The target is a bacterial DUF3764 domain-containing protein.

Target sequence: MAKFALIKFKINNDFHDWEQVFYSHQPLARQAGILELFHAKQADDPSSVAVLMTASSFDVFDDFMKNAAEEIASSGHILESTEVTMYEN

Starting nanobody, numbered sequentially along the chain: EVQLVESGGGLVQPGGSLTLSCAASGSTLSNALAAWYRQAPGKKRELVAGIDGNGKLNYMDSVKGRFTISRDNAKNSVYLQMNSLRAEDTAVYYCTAFLRPYGSSTWRFYWGQGTLVTVSS

Computed backbone of the complex, before any changes:
């Protein structure tokens, strides 16, 4: 059964600049067992971003989120704007 | 519901010390990303100090060596020890933490009401 995290947040930079940093983090995320399914800016608010990630368990997401704040903030991601909702199928 | 309640603010002379406390209910701080922000009149809110789930600490440059963030899991609380206070430290201080309410599938930042720190002669 797959687990998913829908991550919504604001950025303080251009989406494509945020995106370059996001890409640079994906090899480490994959090593931790986290795979990105999509990332996108909101059509009428390009400072609002959504990312959908999948992993084998919610514990994988919890461990990742506890330790990633400084690296996430370096991307332009406004940390205090973050909301994460967990899903499963 | 999640609630964060700050306490410990007040009036202090330059060079003095204060300890701010932030107590949580409705969720646990024991492995949470938590932080103190401050907002001075006419200024944007700024990060002062943070503590992550593994206990890694970070501080803004102007408070390094003077302020210490800590967490007490047994009391479900986060603290900010402020030493060698200066006039520019005058602000409302806010506790925030990235929390999931008990029984919820959603994580977000919750904020306290703020506690005023005034550093003045």
């Amino acid at each position: 059964m797959a687990k998913f995290a829908l991550i919504k947040f604001k950025i303080n930079n251009d989406f494509h600049d945020w995106e370059q940093v996001f890409y640079s983090h994906q090899p480490l995320a994959r090593q931790a067992g986290i795979l990105e399914l999509f990332h996108a800016k909101q059509a009428d608010d390009p400072s609002s971003v959504a990312v959908l990630m999948t992993a084998s368990s919610f514990d994988v997401f919890d461990d990742f989120m506890k330790n990633a704040a400084e690296e996430i903030a370096s991307s332009g991601h406004i940390l205090e704007s973050t909301e994460v909702t967990m899903y499963e199928n | 519901e999640v609630q964060l309640v700050e306490s410990g603010g007040g009036l202090v002379q330059p060079g003095g010390s204060l300890t701010l406390s932030c107590a949580a209910s409705g969720s646990t701080l024991s492995n949470a990303l938590a932080a103190w922000y401050r907002q001075a009149p006419g200024k944007k809110r700024e990060l002062v100090a943070g503590i992550d789930g593994n206990g890694k600490l970070n501080y803004m440059d102007s408070v390094k060596g003077r302020f210490t963030i800590s967490r007490d899991n047994a009391k479900n609380s986060v603290y900010l020890q402020m030493n060698s206070l200066r006039a520019e430290d005058t602000a409302v201080y806010y506790c925030t933490a990235f929390l999931r309410p008990y029984g919820s599938s959603t994580w977000r930042f919750y904020w306290g009401q703020g506690t005023l720190v005034t550093v003045s002669s």

Nothing here was measured; the structures and outcomes are all predictions.

## Variant 1: Gly53Thr and Ser105Gly

Where Gly53Thr and Ser105Gly were made, the binder's predicted affinity fell steeply, so the starting design stayed. Gly53 in CDR2 and Ser105 in CDR3 had formed backbone-to-backbone hydrogen bonds with target Lys66 and Met86, respectively. The variant could not be placed reliably on the target. Removing or adding glycine changes backbone freedom, so either mutation might have disturbed those bonds.

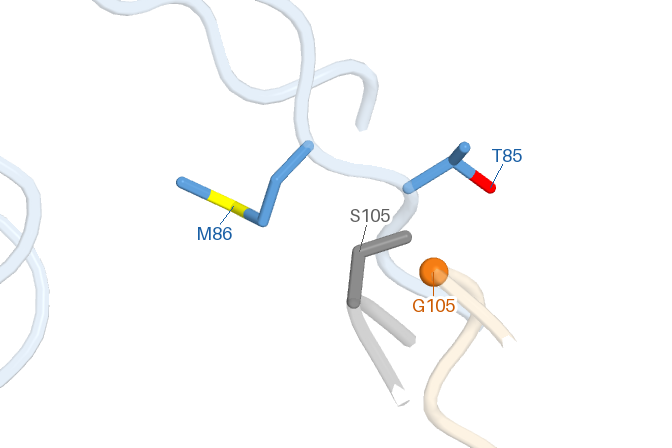
Binder Ser105Gly beside target Thr85 and Met86, with the old side chain gray, the new one orange and target residues blue. Only one of the repeated predictions is pictured each time, with dashes for its possible hydrogen bonds; the description keeps to bonds found in a majority of the models.

## Variant 2: Asn58Arg

The binder with Asn58Arg was predicted to bind more strongly and became the best design so far. Asn58 in CDR2 had made no lasting contact, whereas arginine lay against target Glu70. Its length and positive charge probably suited that acidic side chain, although no salt bridge appeared. Binder Asp52 also gained contact with target Asn67.

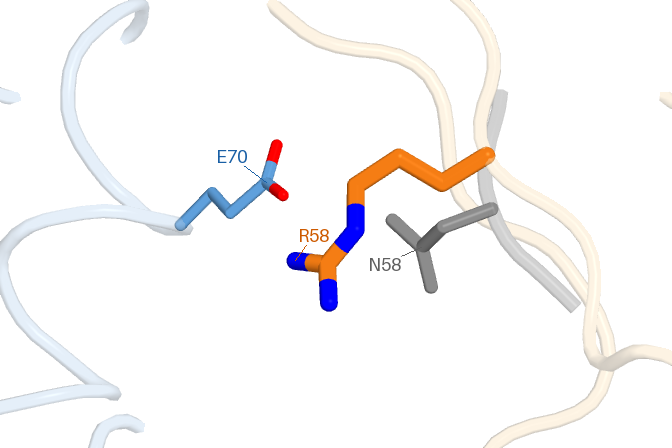
Binder Asn58Arg beside target Glu70.

## Variant 3: Asp52Asn and Leu99Ile

The Asp52Asn and Leu99Ile variant was computed to bind about as tightly as the best design so far, and was not kept. In CDR2, Asp52 had rested against target Asn67, while asparagine only grazed target Lys66. Binder Gly53 lost a backbone hydrogen bond to target Asn67. Neither leucine nor isoleucine at CDR3 position 99 steadily engaged the target.

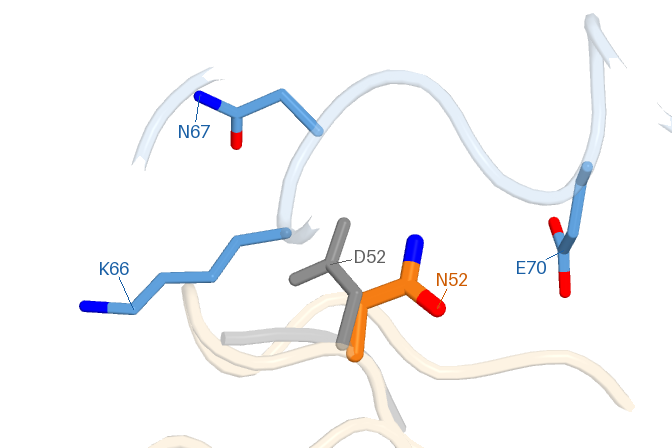
Binder Asp52Asn with target Lys66, Asn67 and Glu70.

## Variant 4: Asp52Ala and Arg58Ser

Asp52Ala and Arg58Ser, placed in the best design so far, shifted predicted binding unfavorably and were dropped. Packing against target Asn67 and Glu70 gave way to glancing contacts with Lys66 and Glu70. Binder Gly53 lost its backbone bond to target Asn67, although framework Tyr37 gained a hydrogen bond to target Glu80. The shorter side chains may have left CDR2 less supported.

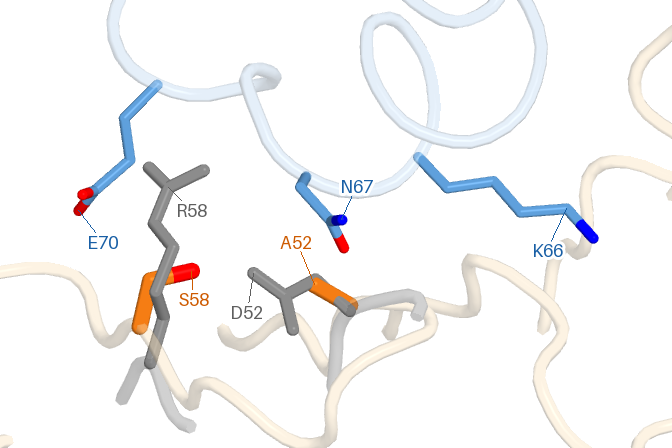
Binder Asp52Ala and Arg58Ser with target Lys66, Asn67 and Glu70.

## Variant 5: Asn31Glu and Arg108Ser

Introduced together, Asn31Glu and Arg108Ser were a setback for predicted binding and were left behind. In CDR1, position 31 exchanged a backbone hydrogen bond to target Lys66 for a salt bridge with it. In CDR3, serine gave up arginine's salt bridge to target Glu83, merely brushing that residue and Thr82. Binder Asp52 also lost its packing against target Asn67. The new charge pair apparently could not cover these losses.

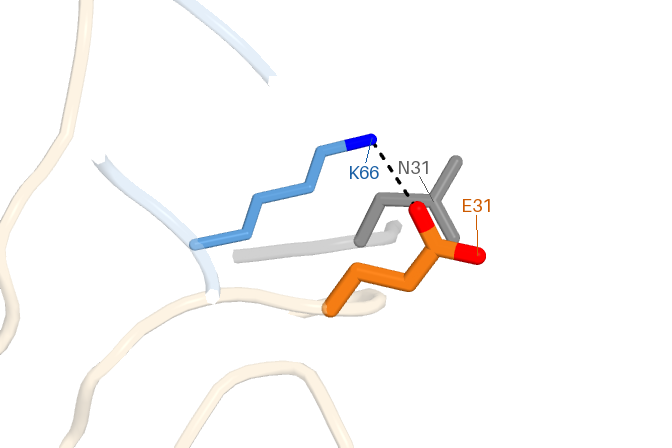
Binder Asn31Glu beside target Lys66.

## Variant 6: Leu33Pro and Arg108Gly

For Leu33Pro with Arg108Gly, the prediction was far worse, and the pair was discarded. Leu33 in CDR1 had leaned on target Ala69, and binder Arg108 had paired with target Glu83. No dependable complex emerged. Proline restricts a backbone and glycine loosens it, so loop shape may have suffered along with those contacts.

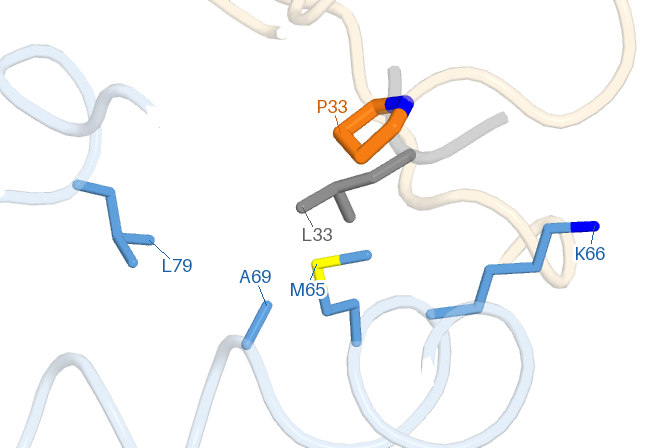
Binder Leu33Pro with target Met65, Lys66, Ala69 and Leu79.

## Variant 7: Asp52Trp and Phe109Val

With Asp52Trp and Phe109Val in place, modelled affinity dropped sharply, and neither was kept. Binder Asp52 had contacted target Asn67, and Phe109 in CDR3 had covered target Leu79 and Glu80. The variant's placement was uncertain. Crowding by tryptophan and loss of the phenyl ring are both plausible causes.

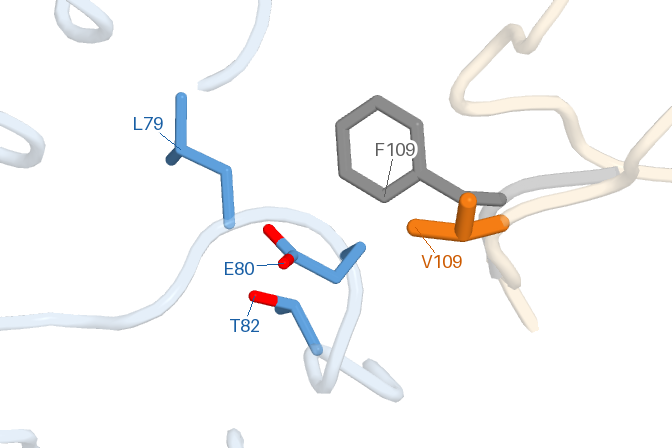
Binder Phe109Val with target Leu79, Glu80 and Thr82.

## Variant 8: Arg108Gly

The binder with Arg108Gly alone was predicted to be weaker than the best design so far and was set aside. The salt bridge to target Glu83 disappeared, leaving a faint contact with target Thr82, and binder Gly53 lost its backbone bond to target Asn67. Arginine therefore mattered here, probably through its charge, which would also fit the earlier serine result.

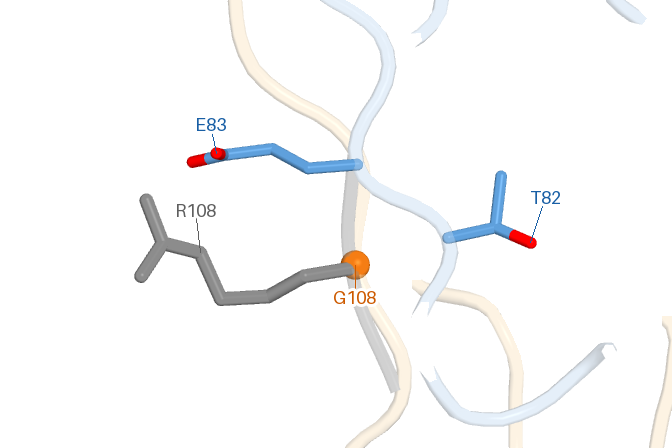
Binder Arg108Gly with target Thr82 and Glu83.

## Variant 9: Leu33Pro

The Leu33Pro variant was computed to bind far less tightly than the best design so far and was not retained. Leucine's contact with target Ala69 vanished, and proline found no steady partner. Binder Asp52 lost its packing against target Asn67, while Gly53 and Asn54 lost backbone bonds to that same residue. In this background, a CDR1 mutation seemed to unsettle neighboring CDR2.

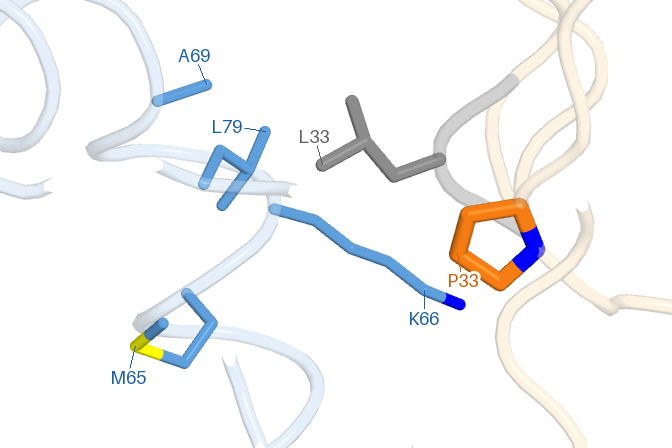
Binder Leu33Pro near target Met65, Lys66, Ala69 and Leu79.

## Variant 10: Ser105Thr and Phe109His

Ser105Thr and Phe109His, added to the best design so far, weakened predicted binding and were dropped. Threonine preserved the backbone bond with target Met86. Histidine kept the contacts with target Leu79 and Glu80, reached Thr82 and hydrogen-bonded to the Leu79 backbone. Binder Tyr37 engaged target Glu80 and binder Arg100 paired with target Asp62, but CDR2's Asp52 and Gly53 lost interactions with target Asn67. Those losses, or the cost of burying a more polar ring, may have outweighed the gains.

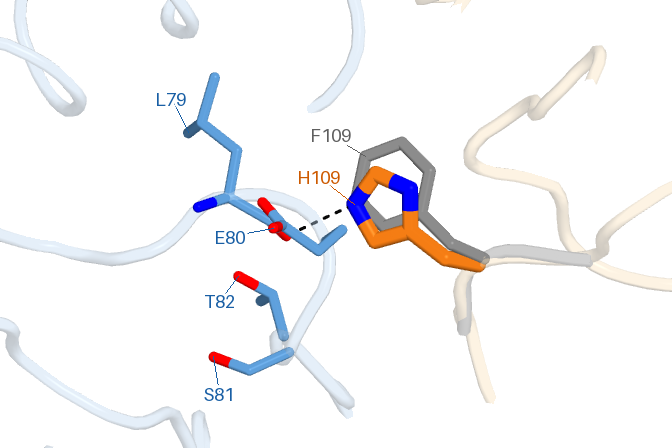
Binder Phe109His with target Leu79, Glu80, Ser81 and Thr82.

## Variant 11: Phe98Tyr and Phe109Met

Introduced into CDR3, Phe98Tyr and Phe109Met were a major setback for modelled binding and were discarded. Phe98 had sat against target Thr82 and Val84, and Phe109 against target Leu79 and Glu80. No trustworthy bound arrangement remained. This patch may prefer plain phenyl rings to either a hydroxyl-bearing ring or a flexible chain, but the effects were not separated.

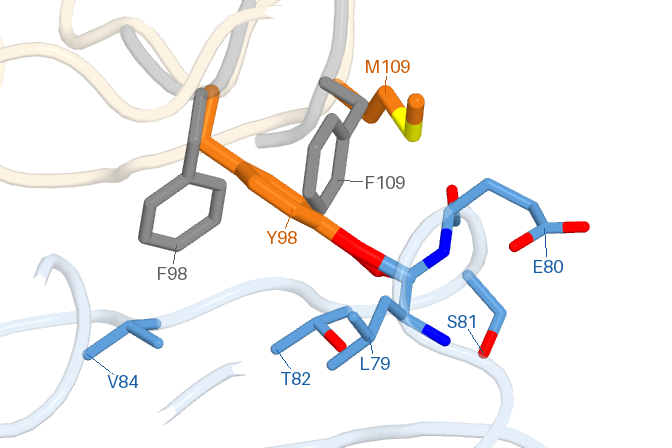
Binder Phe98Tyr and Phe109Met with target Leu79, Glu80, Ser81, Thr82 and Val84.

## Variant 12: Ala32Asn and Asp52Asn

For Ala32Asn with Asp52Asn, the prediction was better, and both joined Arg58 in the best design so far. CDR1 position 32 only skimmed target Lys66 before and after, while position 52 went from packing against target Asn67 to lightly touching it and Lys66. Elsewhere, binder Tyr37 gained packing and a hydrogen bond with target Glu80, and binder Arg100 a salt bridge with target Asp62, though binder Phe98 left target Val84. The local contacts do not explain the gain, and neither mutation was tested alone.

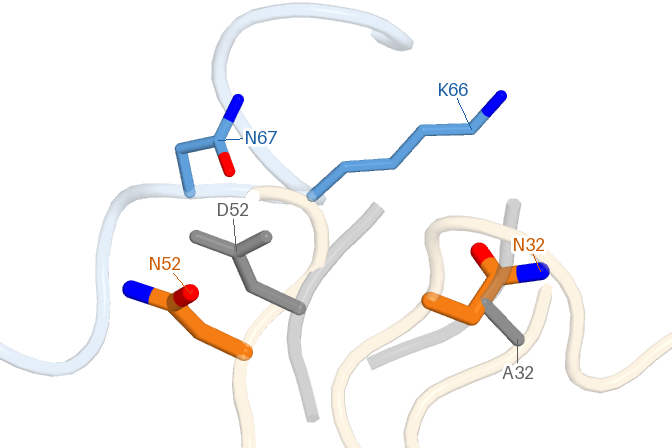
Binder Asp52Asn and Ala32Asn with target Lys66 and Asn67.

## Variant 13: Phe109Tyr

Where Phe109Tyr was made, predicted affinity plunged, so phenylalanine stayed. Tyrosine still lay against target Leu79 and Glu80 and added Thr82. However, binder Leu33, Arg100 and Trp107 lost their packing with target Leu79, Met86 and Val84, respectively. Accommodating the extra hydroxyl may have shifted the binder off these hydrophobic residues.

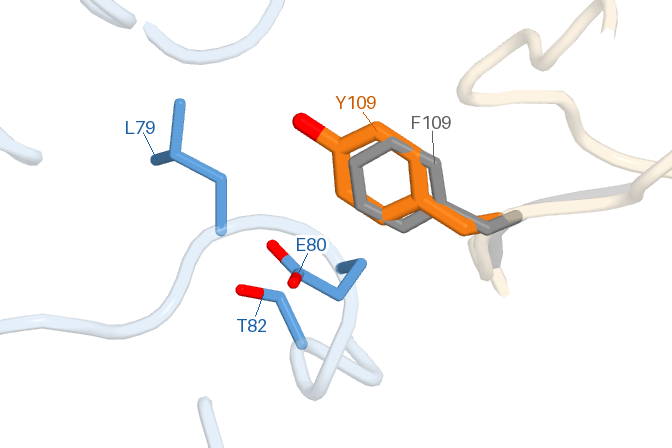
Binder Phe109Tyr with target Leu79, Glu80 and Thr82.

## Variant 14: Leu33Pro and Thr106Ile

The binder with Leu33Pro and Thr106Ile was predicted to be stronger, and both mutations were carried forward. Proline settled against target Lys66, where leucine had contacted target Ala69 and Leu79. In CDR3, isoleucine kept threonine's packing against target Glu83, while binder Arg100 and Trp107 lost theirs against target Met86.

These contacts offer no clear explanation. Proline alone had been very damaging, so its effect probably depended on its company, which now included binder Asn32, Asn52 and Ile106.

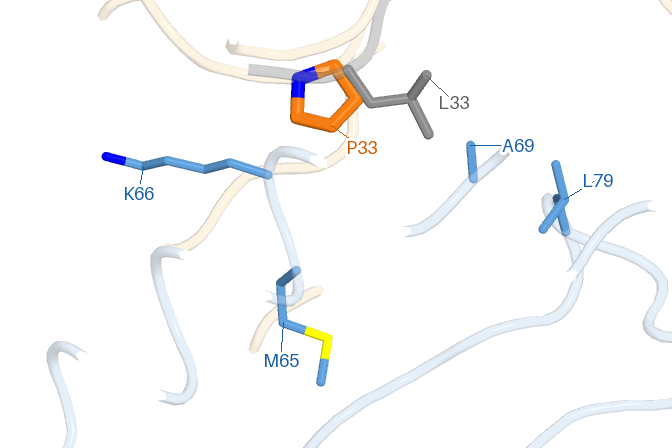
Binder Leu33Pro alongside target Met65, Lys66, Ala69 and Leu79.

## Variant 15: Asn52Asp and Ile106Thr

The Asn52Asp and Ile106Thr variant was computed to bind far less tightly than the best design so far, and both reversions were rejected. Asparagine had by now nestled against target Asn67, whereas aspartate only grazed it and Lys66. Threonine kept the contact with target Glu83 and added a hydrogen bond to Thr85. Binder Asn54 also gained one to target Asn67, but binder Trp107 lost its packing against target Val84. Pro33 may need Asn52, Ile106 or both, and the added hydrogen bonds were no substitute.

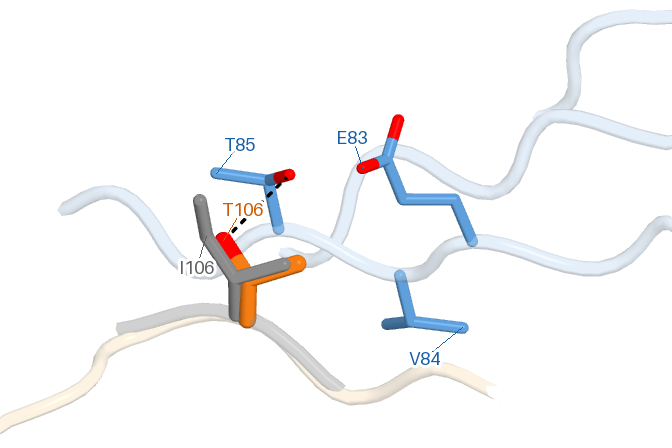
Binder Ile106Thr with target Glu83, Val84 and Thr85.

## Variant 16: Asn31Thr and Pro33Tyr

Asn31Thr and Pro33Tyr, placed in the best design so far, left predicted binding about where it was and were not adopted. Threonine packed against and hydrogen-bonded to target Lys66, which asparagine had scarcely reached. Tyrosine traded proline's contact with that lysine for target Ala69 and Leu79. CDR1 seemed to have more than one comparable way of covering this surface.

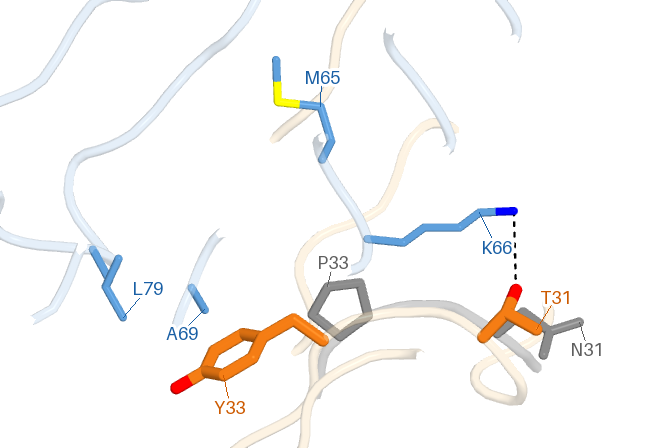
Binder Pro33Tyr and Asn31Thr with target Met65, Lys66, Ala69 and Leu79.

## Variant 17: Asn52Tyr

Introduced alone, Asn52Tyr was a severe setback for predicted binding, so asparagine remained. Tyrosine lay against target Ala69 and Glu70 instead of Asn67. The ring was probably too bulky to preserve CDR2's fit, a reading consistent with the earlier variant containing tryptophan here.

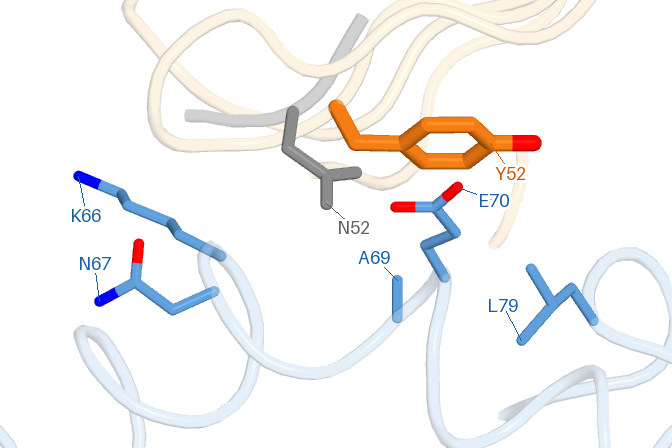
Binder Asn52Tyr with target Lys66, Asn67, Ala69, Glu70 and Leu79.

## Variant 18: Pro33Leu and Arg108Asn

For Pro33Leu with Arg108Asn, the prediction was far worse, and neither was kept. Binder Pro33 had rested on target Lys66, while Arg108 by now only brushed target Thr82 and Glu83. The variant yielded no reliable complex. Leucine had served in earlier designs and the arginine contact was marginal, so the contacts leave the size of this loss unexplained.

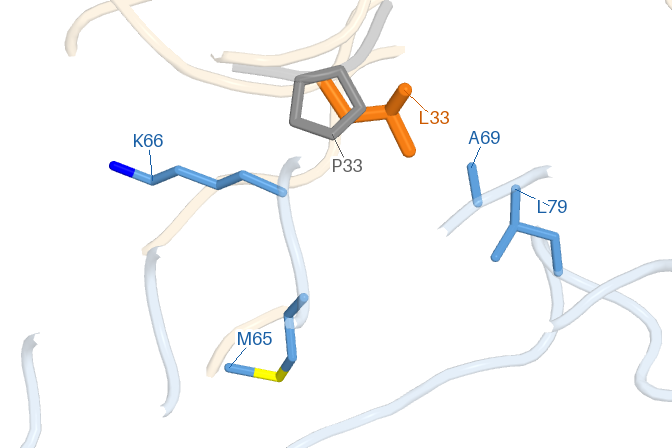
Binder Pro33Leu with target Met65, Lys66, Ala69 and Leu79.

## The best design and what the target wants

Variant 14 was the best overall, carrying Ala32Asn, Leu33Pro, Asp52Asn, Asn58Arg and Thr106Ile. Its predicted binding was far better than the starting nanobody's, and its interface was modelled with confidence.

Final sequence: EVQLVESGGGLVQPGGSLTLSCAASGSTLSNNPAAWYRQAPGKKRELVAGINGNGKLRYMDSVKGRFTISRDNAKNSVYLQMNSLRAEDTAVYYCTAFLRPYGSSIWRFYWGQGTLVTVSS

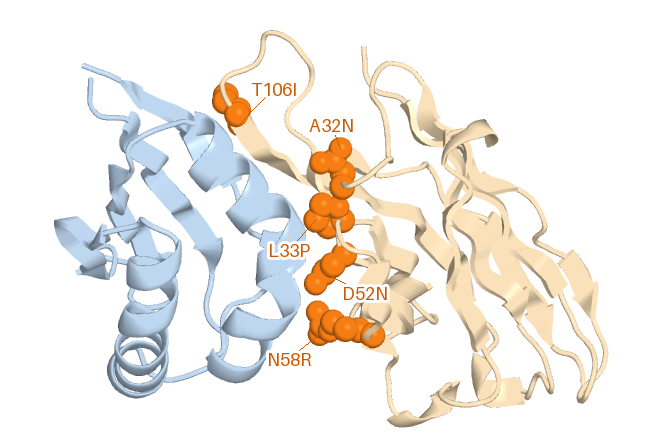
The final complex, with the target pale blue, the binder pale orange and side chains that differ from the start as orange spheres.

The predictions favor a binder anchored by backbone hydrogen bonds, from its Gly53 to target Lys66 in a helix, and from its Ser105 and Trp107 to target Met86 and Val84 in a strand. Around these they favor aromatic packing: binder Phe98 against target Met65 and Thr82, Trp107 across target Asp62, Met65, Lys66 and Val84, and Phe109 against target Leu79 and Glu80. Framework Tyr37 and Trp111 meet that same glutamate.

Positive side chains appear to suit this acidic site, with binder Lys56 and Arg100 pairing with target Glu70 and Asp62. The predictions also favored arginine at binder positions 58 and 108, although neither was a main contact in the final model. They prefer a modest side chain at 52, with asparagine in the best combination, and support Pro33 only in the company of Asn32, Asn52 and Ile106.

They argue against large rings at binder position 52, removing Arg108, and replacing Phe109, even with tyrosine. They also caution against judging a mutation by a new hydrogen bond or salt bridge, since several variants gained one, lost contacts elsewhere and were predicted to bind more weakly.